# Side-chain swaps in a nanobody against a bacterial nucleotidyl transferase domain protein

The surface covered by the nanobody centred on the exposed face of a helix, the loop after it and the start of a strand. It belonged to a bacterial polymerase nucleotidyl transferase domain-containing protein, of which the sequence below may be a single domain.

Target sequence: MAKARQEIKRIIKRYAIELEKLGIITKKIMIYGSYAKGHPREGSDIDLLVISEDFKGRNLRERLEILGLAAGRVFEPIEARGYTEEEIIDKERGSFLDEIVTNGIAVSL

Starting nanobody (VHH): QLQLVESGGGLVQAGGSMRLSCAASRNIADYTVGWHRQAPGKQRELVAKILGVTPEYADSVKGRFTISRDNTKNTVYLQMNSLKVEDTAVYYCAALHLPTTRFYWGQGTQVTVSS

Structure prediction before any mutation:
């Protein structure tokens, strides 16, 4: 049985708390992938876009290390990507980011 | 790719003990490793995890279950004591690769606790 919407929100809240402990204050978190599309399977990844100004000045490797440590502390199948608000604003039409911003689900924290 | 293979499941009487093993296909030092379980009709839930040397447990199993790892054998263990009928589930080994956030599941092993 895939996780219910309410349980996914609790997991994301815990993830945001762990990110904050690592110095990343989340401005916005969006769900994409199967949970956003409404057809998750048992064991499905929780695909997240994390928007934070605290990613400024950090390269892709540094961002993935922080995101991974937080996911490890939560220990759920979170696959997260981190961007600044400026990077979201500057996204290319039709890009991966454009698809997430357009079709993803914002999470109330 | 990381492959995880569980073993040690089976039938056990309430109050009994069982040890699960999970063999990883490669070194797991850079991983958070642990166990989830899924009872019939329920969502898969975290049972125990270990990041580095620090274990953490779900409230329902604290004091009864012990997680450990042996990085030299690429193996994760779950010692389950004082088993209850409510512990009946498929137990999944899991690992999260910290540098890439990639999450891996084993195939699962059935644990059945009879009264």

All structures and binding outcomes were computational estimates, and none was measured. Residues were numbered sequentially along each chain, without an antibody numbering scheme. Each step made one swap in the binder and was compared with the running best, initially the starting nanobody.

## 1. p.Leu98Tyr

The first swap placed tyrosine at binder position 98, in the CDR3 loop, where leucine had rested against target Leu69. Predicted binding was essentially unchanged, and the starting design remained the running best. The tyrosine lay against target Gly68 as well as Leu69, suggesting that the helix face had room for a ring but offered little in return.

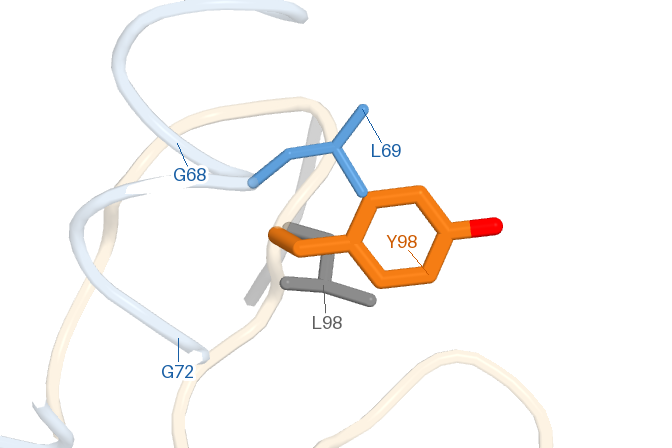
Binder swap p.Leu98Tyr, with the old side chain in gray, the new one in orange and target Gly68, Leu69 and Gly72 in blue. Only one of the repeated predictions is pictured each time, with dashes for its possible hydrogen bonds; the discussion ignores those that don't recur across predictions.

## 2. p.Phe103Met

Binder Phe103, in CDR3, lay against Phe75, Glu76 and Pro77 of the target loop and was replaced by methionine. Predicted binding was greatly improved, and the variant became the running best.

Methionine kept the contacts with target Phe75 and Pro77, and the nanobody shifted on the surface. Binder Thr32 gained a hydrogen bond to the backbone of target Gly72, while binder Leu96 and Thr101 reached target Glu76 and Ala71, respectively. In the binder framework, His36 lost its hydrogen bond to the backbone of target Phe75, and Gln38 parted from target Glu42. The slimmer, more flexible side chain probably let the binding loops settle into a better fit.

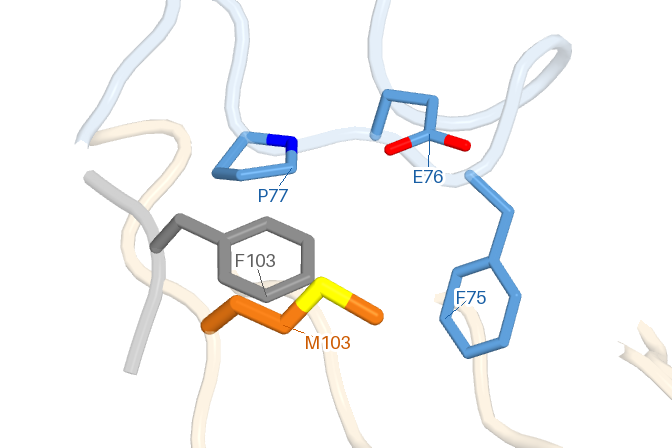
Binder swap p.Phe103Met beside target Phe75, Glu76 and Pro77.

## 3. p.Leu98Gln

Binder Leu98, which now only grazed target Gly68 and Gly72, was changed to glutamine. This sharply reduced predicted binding, so leucine stayed. Glutamine made similarly faint contact, with target Gly68 and Leu69. A polar amide may have been poorly suited to this nonpolar patch, although the contacts did not explain the size of the loss.

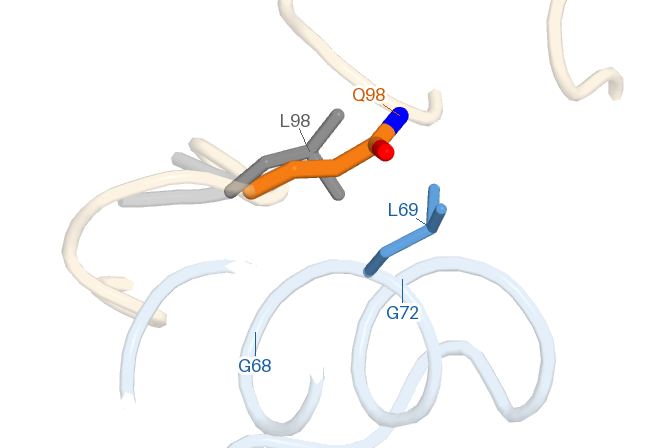
Binder swap p.Leu98Gln with target Gly68, Leu69 and Gly72.

## 4. p.Thr32Phe

Phenylalanine replaced binder Thr32, a CDR1 residue that hydrogen-bonded to the backbone of target Gly72 and sat against target Gly72 and Phe75. Predicted binding was greatly reduced, and the swap was dropped. The variant could not be placed reliably on the target. Because glycine lets a partner come very close to a helix, a bulky ring probably had no room there, and it could not supply the hydrogen bond.

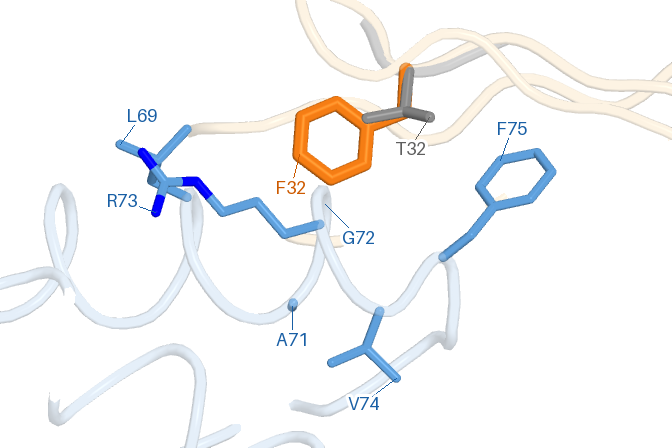
Binder swap p.Thr32Phe, laid onto the earlier design's pose, with target Leu69 and Ala71 through Phe75.

## 5. p.Pro99Leu

Binder Pro99, in CDR3, had no consistent contact with the target and was exchanged for leucine. The swap improved predicted binding and was carried forward. Leucine reached Leu64 and Glu65 on the target helix, while binder Arg44 lost its salt bridge to target Glu42. The added nonpolar packing apparently outweighed that loss, and releasing proline's backbone constraint may have helped the side chain into place.

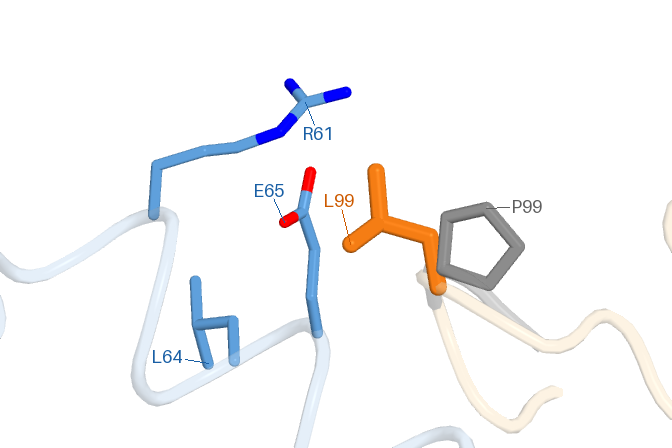
Binder swap p.Pro99Leu with target Arg61, Leu64 and Glu65.

## 6. p.Gly52Tyr

Tyrosine was introduced at binder Gly52, a CDR2 position with no lasting target contact. Predicted binding was improved, making this variant the running best. The ring only brushed target Leu69, but binder Leu99 now also lay against target Arg61. With so little direct contact, the benefit may have been partly indirect, through the way the nanobody sat along the helix.

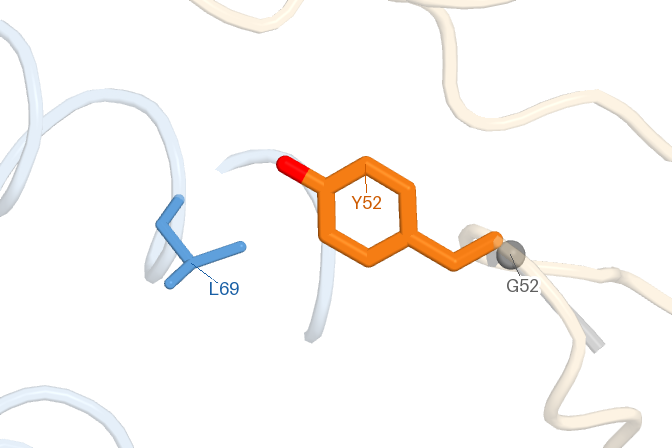
Binder swap p.Gly52Tyr near target Leu69.

## 7. p.Leu51Pro

Binder Leu51, in CDR2, pressed against target Leu69 and Arg73 and was swapped for proline. A large reduction in predicted binding followed, and leucine was retained. No dependable bound arrangement emerged for the variant. Proline probably lacked the reach to cover the target's leucine and the hydrocarbon stem of its arginine, and it may also have distorted CDR2.

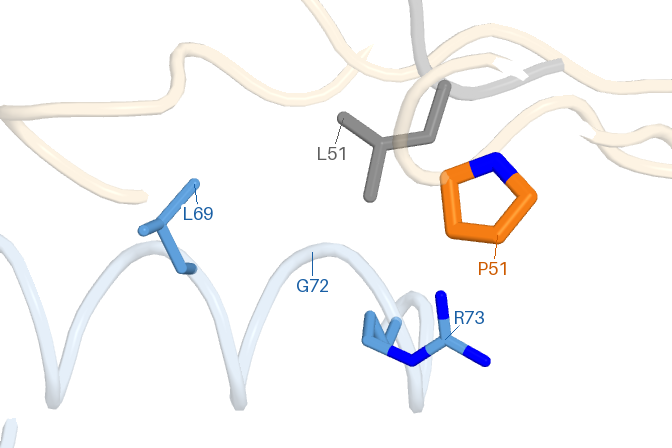
Binder swap p.Leu51Pro with target Leu69, Gly72 and Arg73.

## 8. p.Tyr52Ser

Serine took the place of binder Tyr52, which had lightly touched target Leu69. Predicted binding was strongly reduced, and the running best kept its tyrosine. Serine found no stable contact, and binder Leu99 lost touch with target Arg61. A hydroxyl on a short side chain thus appeared to be no substitute for the ring.

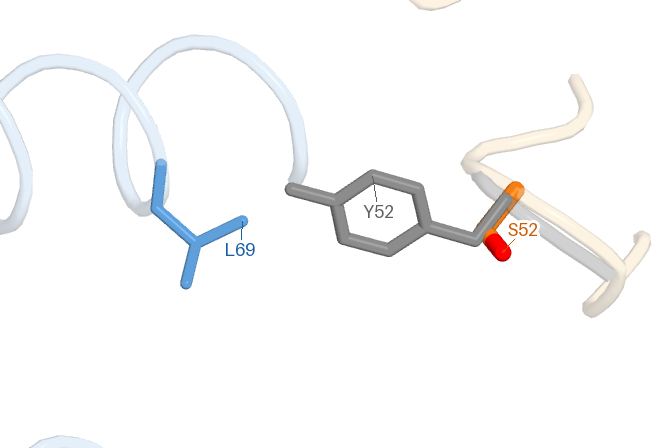
Binder swap p.Tyr52Ser near target Leu69.

## 9. p.Tyr52Gln

The same binder Tyr52, at the edge of target Leu69, was next changed to glutamine. Predicted binding was again greatly reduced, and the variant was set aside. Glutamine did not hold any target contact, and binder Leu51 and Leu99 lost their packing against target Arg73 and Arg61, respectively. Length alone seemed insufficient, consistent with the aromatic ring supporting contacts made by other residues.

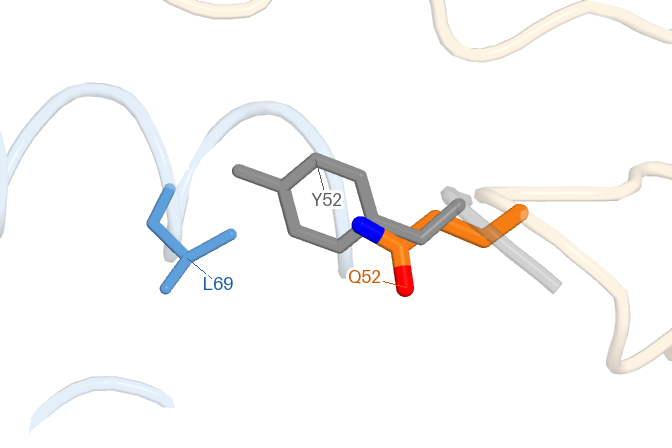
Binder swap p.Tyr52Gln near target Leu69.

## 10. p.Leu99Phe

Binder Leu99, nestled against target Arg61, Leu64 and Glu65, was replaced by phenylalanine. The swap greatly reduced predicted binding and was not kept. Although larger, the ring made no persistent contact. Binder Leu51 also separated from target Leu69, and binder Thr101 lost its packing against target Ile78. The site probably depended on leucine's shape as well as its hydrophobicity.

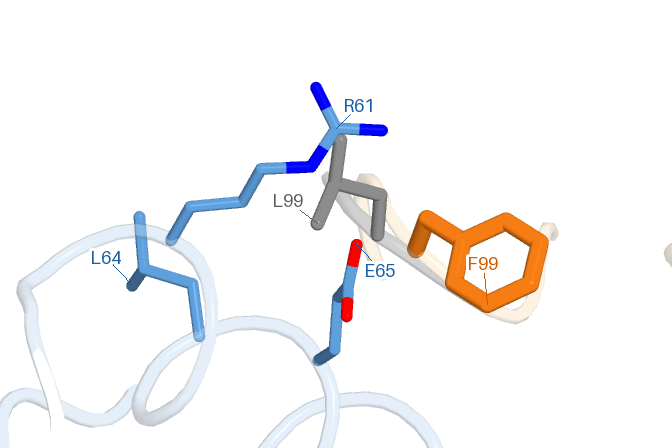
Binder swap p.Leu99Phe with target Arg61, Leu64 and Glu65.

## 11. p.Leu98Met

Methionine was tried at binder Leu98, which by now skimmed target Leu64, Gly68, Leu69 and Gly72. Predicted binding was sharply reduced, leaving the running best as it was. Methionine grazed the same target residues except Leu64, while binder Leu51 lost target Leu69 and binder Leu99 lost target Arg61.

Polarity alone could not account for this position, since nonpolar methionine and polar glutamine both fared badly. Both are long and flexible, so branched leucine or the stiffer tyrosine may have supported the loop better. Tyrosine, however, had been tested only before the pose shifted.

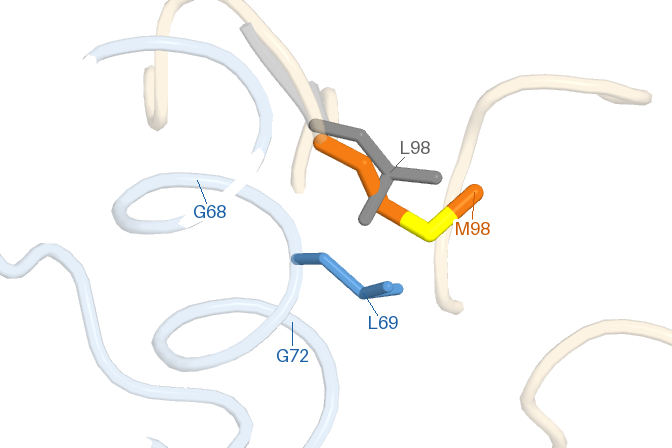
Binder swap p.Leu98Met with target Gly68, Leu69 and Gly72.

## 12. p.Thr101Val

Binder Thr101, in CDR3, contacted target Ala71 and Ile78 and hydrogen-bonded to the backbone of the latter. With the similarly shaped valine in its place, predicted binding was about unchanged, and threonine was retained. Valine lacked the hydrogen bond but lay against Ile78 and Glu79 of the target strand. Either the bond contributed little or the new packing made up for it.

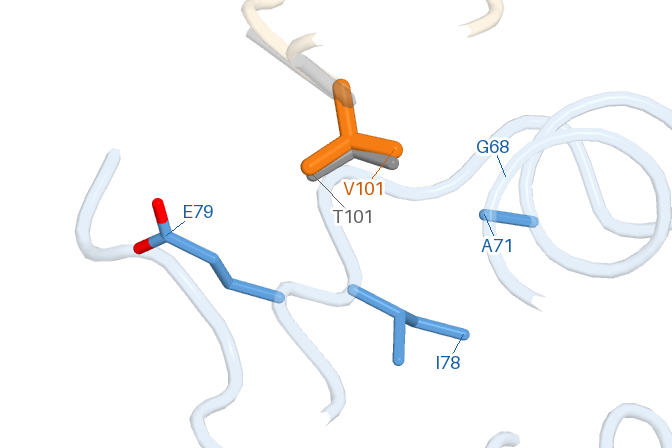
Binder swap p.Thr101Val with target Gly68, Ala71, Ile78 and Glu79.

## 13. p.Leu51Asp

Aspartate replaced binder Leu51, which had covered target Leu69 and Arg73. Predicted binding was severely reduced, and the swap was discarded. The variant's position on the target was too uncertain to assign contacts. Although aspartate can pair with arginine, this result and the proline variant both suggested that the site needed nonpolar bulk. Burying a charge beside target Leu69 would probably have added a further cost.

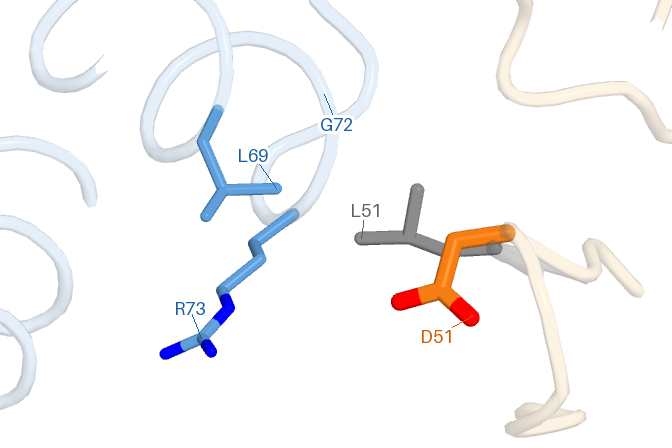
Binder swap p.Leu51Asp, laid onto the earlier design's pose, with target Leu69, Gly72 and Arg73.

## 14. p.Thr32Gln

Binder Thr32, hydrogen-bonded to the backbone of target Gly72 and touching target Phe75, was changed to glutamine. Predicted binding was reduced by a wide margin, so threonine remained. Modelling gave no well-defined complex. Glutamine can donate hydrogen bonds, yet it fared as phenylalanine had, pointing to size as the likely limit at this close approach.

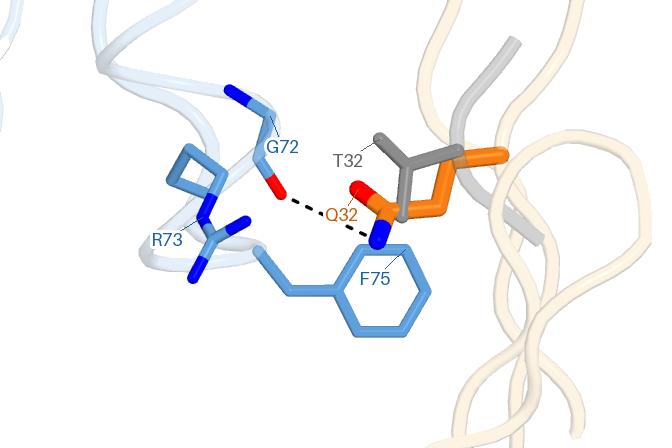
Binder swap p.Thr32Gln with target Gly72, Arg73 and Phe75.

## 15. p.Thr101Met

Methionine was placed at binder Thr101, which had bridged target Ala71 and Ile78 and bonded to the strand's backbone. This left predicted binding effectively unchanged, and the running best stood. The longer side chain spread across target Leu67, Gly68, Ala71, Ile78, Glu79 and Ala80. Broader contact brought no clear gain, perhaps because it was offset by the lost hydrogen bond and the cost of ordering a flexible chain.

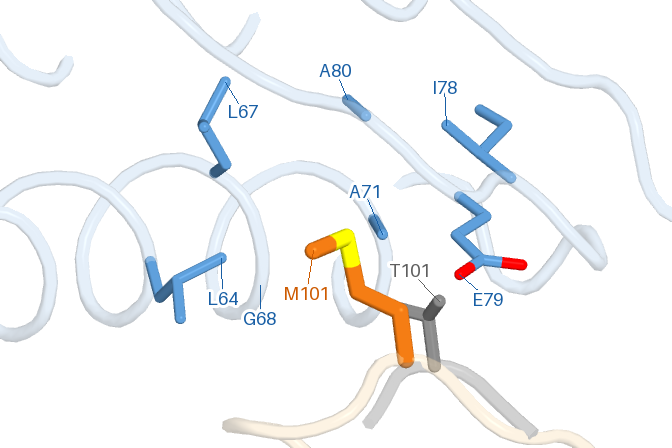
Binder swap p.Thr101Met with target Leu64, Leu67, Gly68, Ala71, Ile78, Glu79 and Ala80.

## 16. p.Leu99Gly

Glycine replaced binder Leu99, which had lain against target Arg61, Leu64 and Glu65. Predicted binding was greatly reduced, and leucine was kept. Glycine held no contact with the target. As with phenylalanine, packing was lost between binder Leu51 and target Leu69, and between binder Thr101 and target Ile78. A well-fitted side chain here therefore seemed to steady the wider interface.

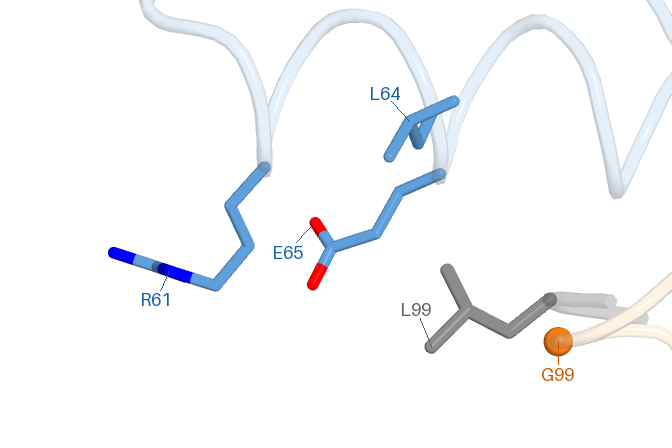
Binder swap p.Leu99Gly with target Arg61, Leu64 and Glu65.

## The best design and the target's preferences

The best design overall came from step 6 and carried p.Phe103Met, p.Pro99Leu and p.Gly52Tyr. Its predicted binding was greatly improved over the start, and its interface was modelled with confidence.

Final nanobody: QLQLVESGGGLVQAGGSMRLSCAASRNIADYTVGWHRQAPGKQRELVAKILYVTPEYADSVKGRFTISRDNTKNTVYLQMNSLKVEDTAVYYCAALHLLTTRMYWGQGTQVTVSS

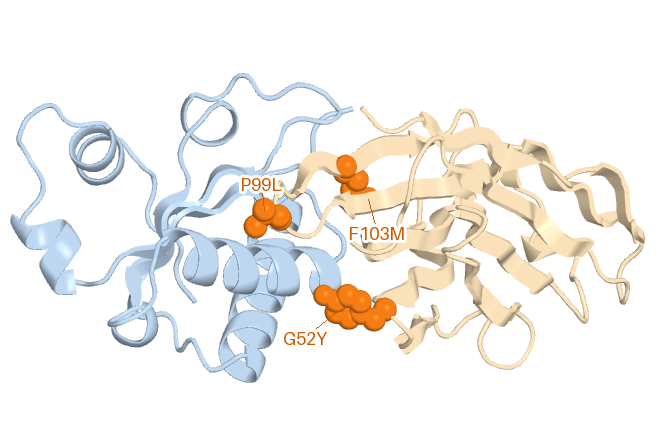
The whole final complex, with the target in pale blue, the binder in pale orange and the side chains that differ from the start as orange spheres.

The predictions favored a binder that surrounded target Phe75 and laid nonpolar side chains along the preceding helix. Binder Thr32, His36, Leu46, Lys49, Ala94, Leu96 and Met103 all met that phenylalanine, although only positions 32 and 103 were varied. There, the preference was for a small hydrogen-bonding threonine at 32, close to target Gly72, and for flexible methionine over phenylalanine at 103.

Along the helix, the predictions favored binder Leu51 against target Leu69 and Arg73, and binder Leu99 against target Arg61, Leu64 and Glu65. Binder Tyr52 and Leu98 mattered despite their faint contacts, whereas position 101 accepted threonine, valine or methionine about equally. The binder choices they disfavored were larger side chains at 32, proline or aspartate at 51, glycine, serine or glutamine at 52, glutamine or methionine at 98, and proline, glycine or phenylalanine at 99.